An aspartate at the end of a loop, just where a helix begins, marked the binding site on this acyl carrier protein from Actinomycetes. The binder was an antibody Fv. Every structure and every shift in binding came from computation, not experiment.

Target sequence: MNTHDSSLGDGTGGGRPTAEEIQRFLAEHVSGMAGLPVGQVDVSAPIASFGIDSVHAIELVVTMEEWLGIPLPDNLPWSHPTIEMIAKELGTGEPPSEMSA

Starting design: VH: EVQLVQSGAEVKKPGESLKISCKGSGYTFTDYYIGWVRQMPGKGLEWMGIILRKAFSARYSPSFQGQVTISADKSITTAYLQWSSLKASDTAMYYCARIDTRRGRLRLYWGQGTLVTVSS VL: DIVMTQTPLSSPVTLGQPASISCRSSQSLLILYSGDLLSWLQQRPGQPPRLLIYKASNRLSGVPDRFSGSGAGTDFTLKISRVEAEDVGVYYCMQTDVALYTFGGGTKVEIK

A model of the two together, with the target as the first chain:
Amino acid sequence: MNTHDSSLGDGTGGGRPTAEEIQRFLAEHVSGMAGLPVGQVDVSAPIASFGIDSVHAIELVVTMEEWLGIPLPDNLPWSHPTIEMIAKELGTGEPPSEMSA
Amino acid sequence: EVQLVQSGAEVKKPGESLKISCKGSGYTFTDYYIGWVRQMPGKGLEWMGIILRKAFSARYSPSFQGQVTISADKSITTAYLQWSSLKASDTAMYYCARIDTRRGRLRLYWGQGTLVTVSS
Amino acid sequence: DIVMTQTPLSSPVTLGQPASISCRSSQSLLILYSGDLLSWLQQRPGQPPRLLIYKASNRLSGVPDRFSGSGAGTDFTLKISRVEAEDVGVYYCMQTDVALYTFGGGTKVEIK
């Protein structure tokens, strides 16, 4: 049984989310910031291409820090300019974790 | 109408603490960022930092990190800028600004400014 | 740290003549699709700043069409086609692309 339970919102820094979970989280937040339906958020496109300026990008980092419970560099959206790149950098990419073990 | 009203001018001595305020009205306070801008006498504008919407986490420009504290109180729709120990070089005009970057646009709404004078 | 450099520092202009202000960033502001995240502000004497232009060339509502912005990448220009007395003040570029916003050093426009 895969227990990629989405209890990620508690902010405790517990089990580390998968890249897919991070990608979904980011796509939802960018959707809200850009005023686009989430289905129109291309995770392989630069985040700035959705009309996001630097304060929105900083908010995205802070929101991820709160969700993940770990500090993140403020320059993350510039060093990894797509949702896909950020998710790959931060997520556990390997199925399946029963918790990583 | 959107309004940002800042606290009045301050005359202080070096070493004193100070907290100045920026009260927002005419909008939902938690939906927008508030930034602080310094203008030293005869000099240009400098972003000091911002307070993020909703969670009110503060972020600082590098030269201001550790020099000031930015905070907000949503119950009275007020943002703050504070010093634990003022220096003469803190003499400046301080502006707050509401930042709206939604939908790829930028709009800034400014407070009237707070003049802070620090001298012995 | 991104540095925004404005020239000239001072631009004395005869009424009705054009003014041109340059802004250069230490790194490119160009982002795919959205245009350059460079803004222009005006500060009249004794007043708070006022945003004129965002994304290099988009004029805000209420800003006269004698103000125009252009440029891309690292080099940007604000032009005032015919300077009027009310245009006296200091003009700032401001990047909104990287980290927190950064102002240029300002350009004073004055009537000679």
């Amino acid at each position: 049984m895969n227990t990629h339970d989405s209890s990620l919102g508690d902010g405790t820094g517990g089990g580390r989310p998968t890249a897919e979970e991070i990608q979904r989280f980011l796509a939802e937040h960018v959707s809200g910031m850009a005023g686009l339906p989430v289905g129109q958020v291309d995770v392989s496109a630069p985040i700035a291409s959705f009309g996001i300026d630097s304060v929105h990008a900083i908010e995205l980092v802070v929101t991820m820090e709160e969700w993940l419970g770990i500090p993140l560099p403020d320059n993350l959206p510039w060093s990894h300019p797509t949702i896909e790149m950020i998710a790959k950098e931060l997520g556990t990419g390997e199925p399946p974790s029963e918790m990583s073990a | 109408e959107v309004q940002l009203v800042q606290s009045g001018a301050e005359v202080k001595k070096p070493g004193e603490s100070l907290k100045i305020s920026c009260k927002g009205s005419g909008y939902t306070f938690t939906d927008y960022y508030i930034g602080w801008v310094r203008q030293m006498p005869g000099k240009g504008l400098e972003w000091m930092g911002i307070i993020l919407r909703k969670a009110f986490s503060a972020r600082y420009s590098p030269s201001f990190q550790g020099q000031v504290t930015i905070s907000a109180d949503k119950s009275i729709t007020t943002a703050y800028l504070q010093w634990s120990s003022l220096k003469a070089s803190d003499t400046a005009m301080y502006y707050c600004a509401r930042i709206d970057t939604r939908r790829g646009r930028l709009r800034l709404y400014w407070g009237q400014g707070t003049l802070v004078t620090v001298s012995s | 740290d991104i540095v925004m450099t404005q020239t000239p520092l001072s631009s004395p202009v005869t009424l009705g003549q054009p003014a041109s202000i340059s802004c250069r960033s230490s790194q490119s502001l160009l982002i795919l699709y959205s245009g350059d995240l460079l803004s222009w502000l005006q500060q009249r004497p004794g007043q708070p700043p006022r945003l004129l232009i965002y994304k290099a060339s988009n004029r805000l509502s209420g800003v006269p069409d004698r103000f125009s912005g252009s440029g891309a990448g690292t080099d940007f220009t604000l032009k005032i086609s015919r300077v009027e007395a009310e245009d006296v003040g200091v003009y700032y570029c401001m990047q909104t692309d990287v980290a927190l916003y950064t102002f240029g050093g300002g350009t004073k426009v004055e009537i000679k």

H: and L: mark the binder's heavy and light chains, each numbered sequentially; target residues have no prefix. Initially, the light chain covered that aspartate, Asp53, while heavy-chain loops followed the helix past Val55 and Glu59. Each design was made from the current lead, and its substitutions were kept only if it ranked higher.

H:p.Tyr33Thr with L:p.Leu32Glu ranked higher than the start and became the current lead. In CDR-H1, threonine gave up the tyrosine's packing against His56 and Glu59 but still touched Val55 and hydrogen-bonded to Glu59, suggesting that a small hydroxyl side chain sufficed. L:Glu32 in CDR-L1 only grazed Ser49, as leucine had. Elsewhere, contacts formed with Met33, Gly51 and Asp53, and packing on Trp78 disappeared. Neither substitution could be credited alone.

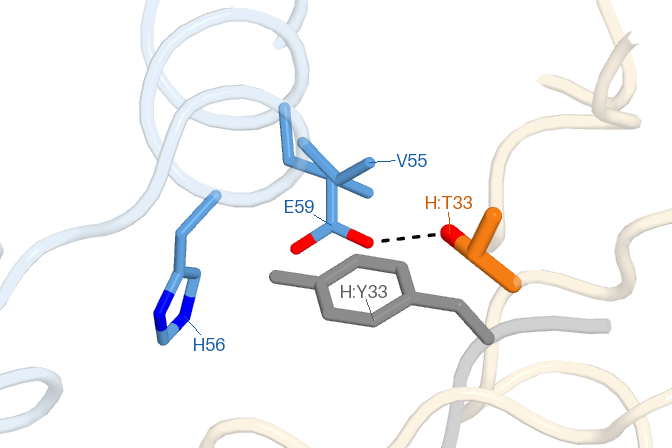
H:p.Tyr33Thr, with the old side chain gray, the new one orange, and target residues Val55, His56 and Glu59 blue. Here and below, any dashes link polar atoms that lie close in one sampled model; only those that persist from model to model count as bonds in the text.

L:p.Leu37Asn left the ranking about level. This CDR-L1 position lost Gly51 but stayed against Asp53, while L:Tyr33 picked up Ser49. A neutral amide of roughly leucine's size seemed tolerable.

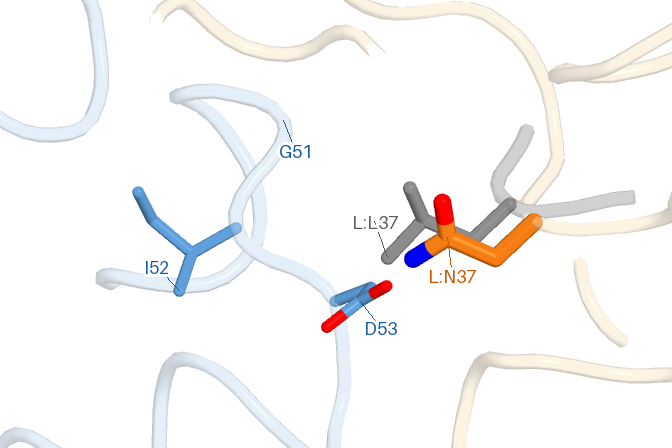
L:p.Leu37Asn beside Gly51, Ile52 and Asp53.

H:p.Ile50Tyr with H:p.Gly104Tyr was strongly disfavored by the calculation. H:Ile50 in CDR-H2 had rested on Val55, and H:Gly104 in CDR-H3 had shared a backbone hydrogen bond with Met33. The variant could not be placed reliably, perhaps because one or both rings lacked room.

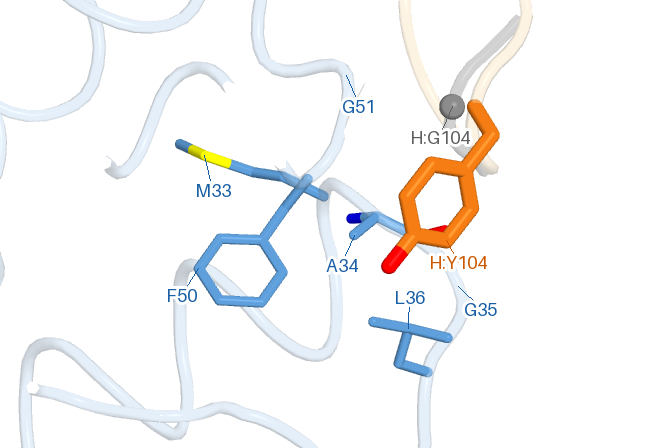
H:p.Gly104Tyr overlaid on the earlier pose, near Met33, Ala34, Phe50 and Gly51.

L:p.Leu37Lys was expected to give a weaker binder. Lysine traded packing on Gly51 and Asp53 for a hydrogen bond to the Ile52 backbone. Other binder residues lost contact with Met33 and Gly51, though H:Leu52 gained Val62. Despite the nearby aspartate, the added charge found no salt bridge.

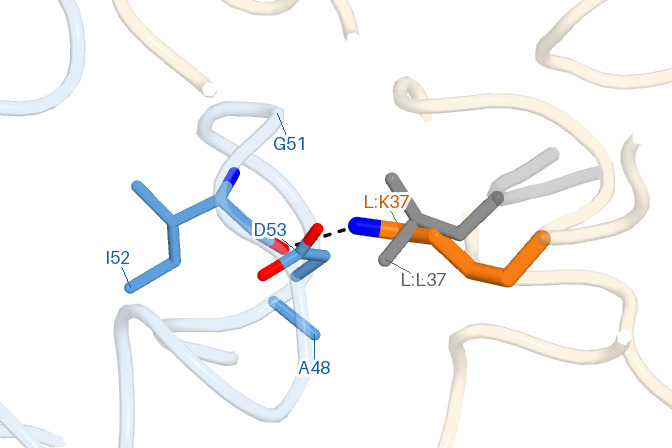
L:p.Leu37Lys with Ala48, Gly51, Ile52 and Asp53.

Combining L:p.Glu32His and L:p.Tyr101Gln lowered the rank. L:Tyr101 in CDR-L3 had hydrogen-bonded to Asp53 and lain against both it and Val55. The binder now sat differently, with glutamine brushing Pro71 and histidine meeting Lys88. Losing the ring may have removed an anchor, although the substitutions were not separated.

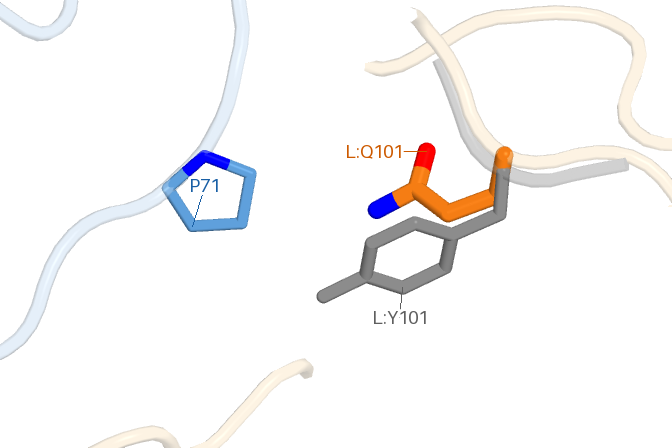
L:p.Tyr101Gln near Pro71, with the old binder overlaid on the new pose.

The calculation favored H:p.Lys54Val, which was carried forward. Lysine at this CDR-H2 position had made no lasting contact, whereas valine packed against Val62. A short, branched hydrocarbon probably suited that nonpolar spot on the helix better than a flexible, charged chain.

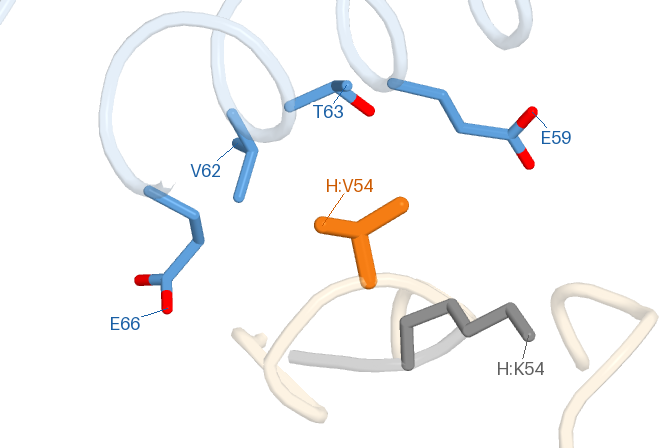
H:p.Lys54Val facing Glu59, Val62, Thr63 and Glu66.

H:p.Thr33Tyr with L:p.Thr96Leu ranked far lower. No dependable pose emerged. H:Thr33 had engaged Val55 and Glu59, while L:Thr96 in CDR-L3 had touched Asp53 and hydrogen-bonded to Ser54. Because the start had accommodated H:Tyr33, crowding by leucine was a plausible but unproven cause.

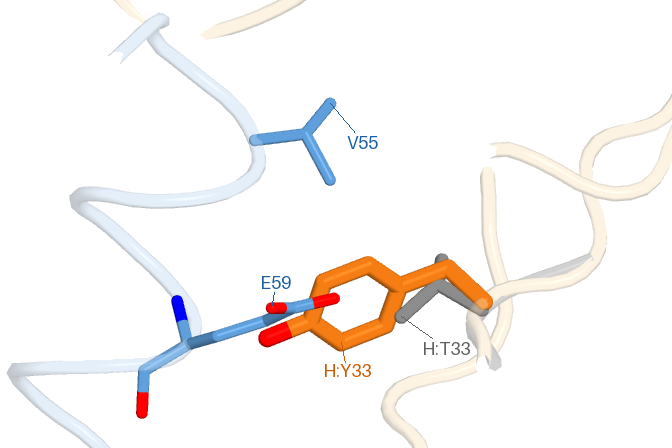
H:p.Thr33Tyr overlaid on the earlier pose, beside Val55 and Glu59.

H:p.Arg103Asn with L:p.Ser34Gly was neither favored nor disfavored. The CDR-H3 residue kept its hydrogen bond to Met33, which ran between backbones and so needed no particular side chain. In CDR-L1, glycine loosened the contact with Ser49, at no evident net cost.

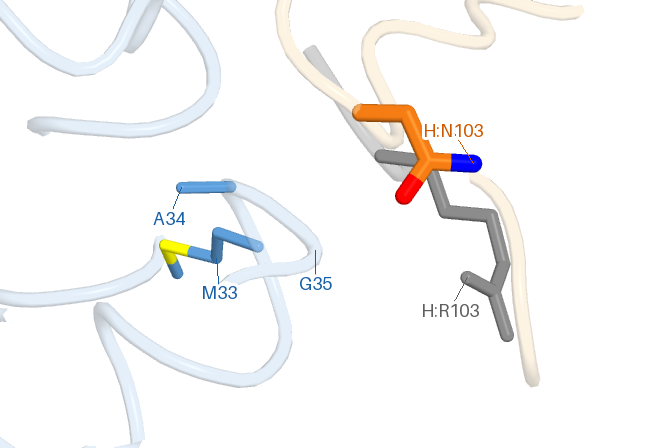
H:p.Arg103Asn alongside Met33, Ala34 and Gly35.

A weaker binder was expected from H:p.Gly104Leu with L:p.Asp97Asn. Leucine added packing on Ala34, Phe50 and Gly51, but the CDR-L3 asparagine lost the aspartate's backbone hydrogen bond to Trp78, and H:Ile99 left Val55. Gains at the rim apparently did not repay those losses.

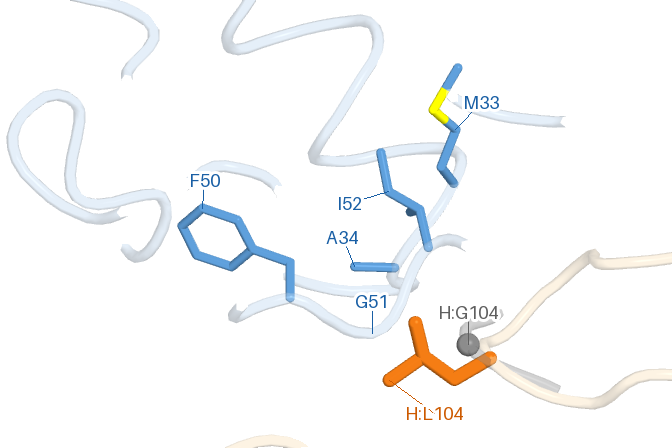
H:p.Gly104Leu among Met33, Ala34, Phe50 and Gly51.

H:p.Ala55Arg with L:p.Ala99Val was disfavored. The CDR-H2 arginine kept Glu66 and reached Val62, without forming a salt bridge. The CDR-L3 valine retained a backbone hydrogen bond to Ser54 and added packing on Ser54, Val55 and Ile58, while L:Asp97 lost its bond to Trp78. These contacts did not clearly explain the decline.

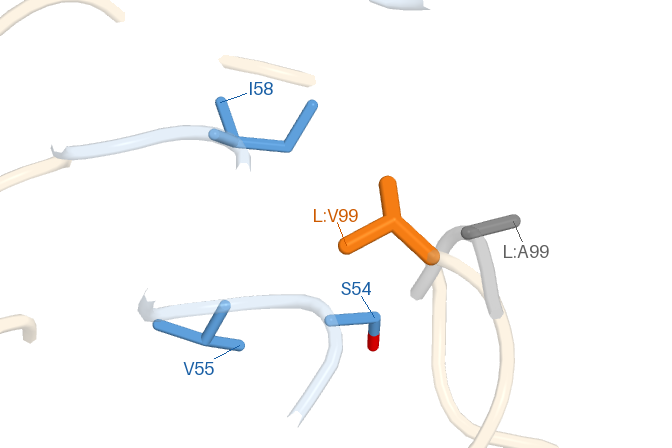
L:p.Ala99Val next to Ser54, Val55 and Ile58.

H:p.Arg53Tyr with L:p.Leu37Ile ranked about the same as the current lead. Tyrosine in CDR-H2 still lay against Glu59, and isoleucine against Asp53. The arginine's salt bridge to Glu59 therefore seemed dispensable, at least in this pairing.

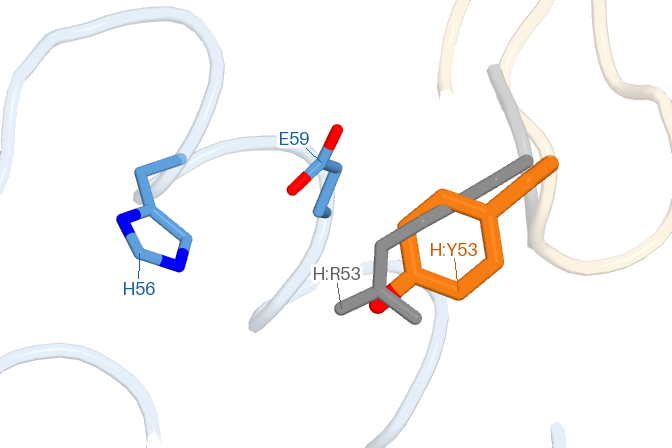
H:p.Arg53Tyr near His56 and Glu59.

Pairing H:p.Leu106Ile with L:p.Ile31Thr was expected to weaken binding. The CDR-H3 position barely reached Asp53 either way, while the CDR-L1 position moved from Ala48 to Gly51. Losing hydrophobic contact with Ala48 was a possible cause.

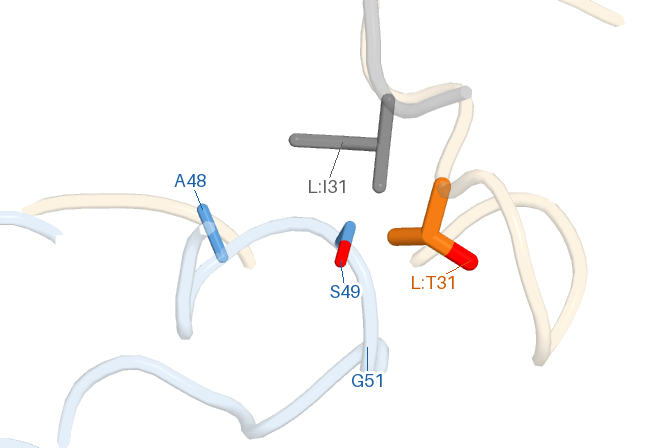
L:p.Ile31Thr with Ala48, Ser49 and Gly51.

On its own, L:p.Leu37Ile ranked lower. Leucine had rested on Asp53, but this time isoleucine kept no consistent hold on the target, and H:Ile99 slipped off Val55. Branching nearer the backbone may have made the fit less dependable, though why it had been tolerated alongside H:p.Arg53Tyr was unclear.

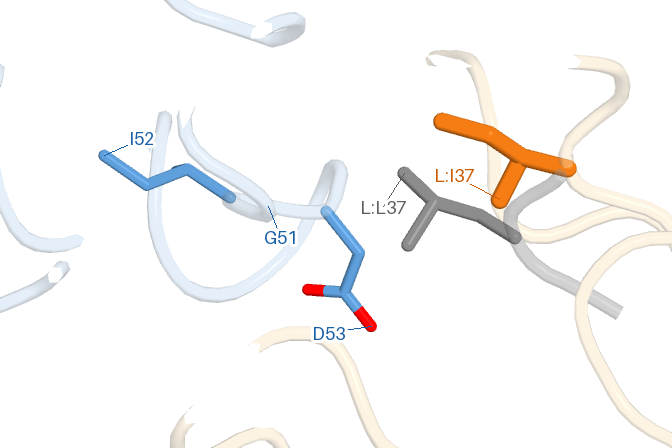
L:p.Leu37Ile beside Gly51, Ile52 and Asp53.

H:p.Ile99Lys was expected to be a much weaker binder. The CDR-H3 isoleucine had packed on Val55, and the variant had no reliable pose. Burying a charge against that nonpolar side chain was probably costly.

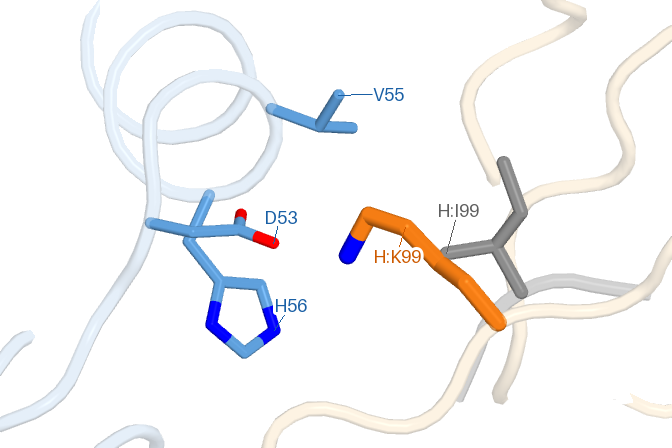
H:p.Ile99Lys near Asp53, Val55 and His56.

The calculation disfavored L:p.Asp97Tyr with L:p.Val98Glu. In CDR-L3, glutamate gained a backbone hydrogen bond to Ser54, but tyrosine lost the one to Trp78, and H:Ile99 again left Val55. The loop may have shifted unhelpfully.

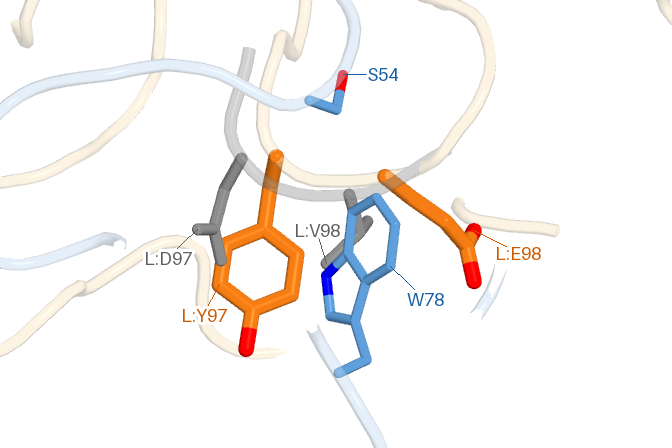
L:p.Asp97Tyr and L:p.Val98Glu with Ser54 and Trp78.

H:p.Arg59Asn ranked far lower. The CDR-H2 arginine had formed a salt bridge with Asp74, whereas the shorter, neutral asparagine touched Ile58 instead. This charge pair appeared to be an important anchor.

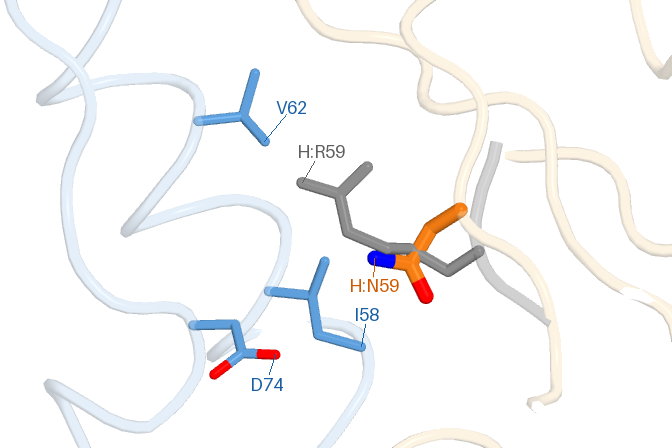
H:p.Arg59Asn among Ile58, Val62 and Asp74.

H:p.Thr33Arg was heavily disfavored. Threonine had fitted against Val55 and Glu59, but the variant could not be positioned with confidence. Arginine's length and charge probably suited this spot poorly, despite the acids nearby.

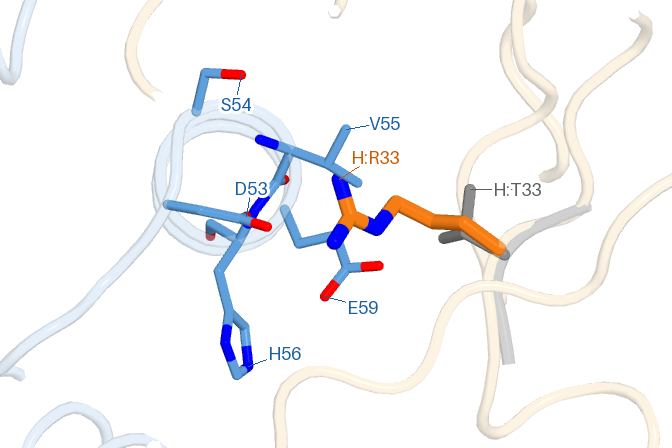
H:p.Thr33Arg overlaid on the earlier pose, near Asp53, Val55 and Glu59.

L:p.Ser34Leu with L:p.Ala99Val ranked higher and became the current lead. Leucine exchanged Ser49 for Ala48, Gly51 and Asp53, while valine again added packing on Ser54, Val55 and Ile58. The heavy chain gained contacts with Glu59 and Val62 and a hydrogen bond to Asp53, but gave up packing on Val55 and Ile58. Since the same valine had appeared in a disfavored pair, its own contribution remained uncertain.

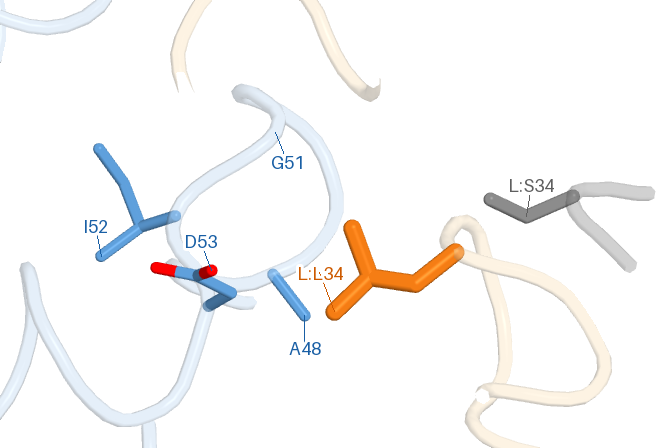
L:p.Ser34Leu near Ala48, Gly51 and Asp53, with the old binder overlaid on the new pose.

That design was the best overall: VH: EVQLVQSGAEVKKPGESLKISCKGSGYTFTDYTIGWVRQMPGKGLEWMGIILRVAFSARYSPSFQGQVTISADKSITTAYLQWSSLKASDTAMYYCARIDTRRGRLRLYWGQGTLVTVSS VL: DIVMTQTPLSSPVTLGQPASISCRSSQSLLIEYLGDLLSWLQQRPGQPPRLLIYKASNRLSGVPDRFSGSGAGTDFTLKISRVEAEDVGVYYCMQTDVVLYTFGGGTKVEIK

It carried H:p.Tyr33Thr, H:p.Lys54Val, L:p.Leu32Glu, L:p.Ser34Leu and L:p.Ala99Val. It ranked far higher than the start, with moderate confidence in its predicted interface.

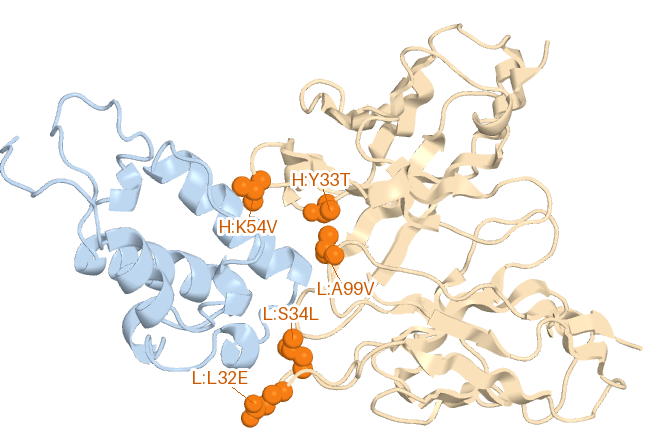
The final complex, with the target pale blue, the binder pale orange and side chains differing from the start as orange spheres.

Overall, the predictions favored arginine at H:59 opposite Asp74 and a compact hydrophobic residue at H:54 against Val62. With less certainty, because the substitutions came in pairs, they favored threonine at H:33 beside Glu59, leucine at L:34 over the Asp53 loop, and valine at L:99 and tyrosine at L:101 against Val55. They disfavored positive charge at H:33, H:99 and L:37, along with designs that enlarged H:Gly104 or replaced L:Asp97. Acidic as the site was, the calculation mostly preferred close, uncharged packing around the start of the helix, with the salt bridge to Asp74 preserved.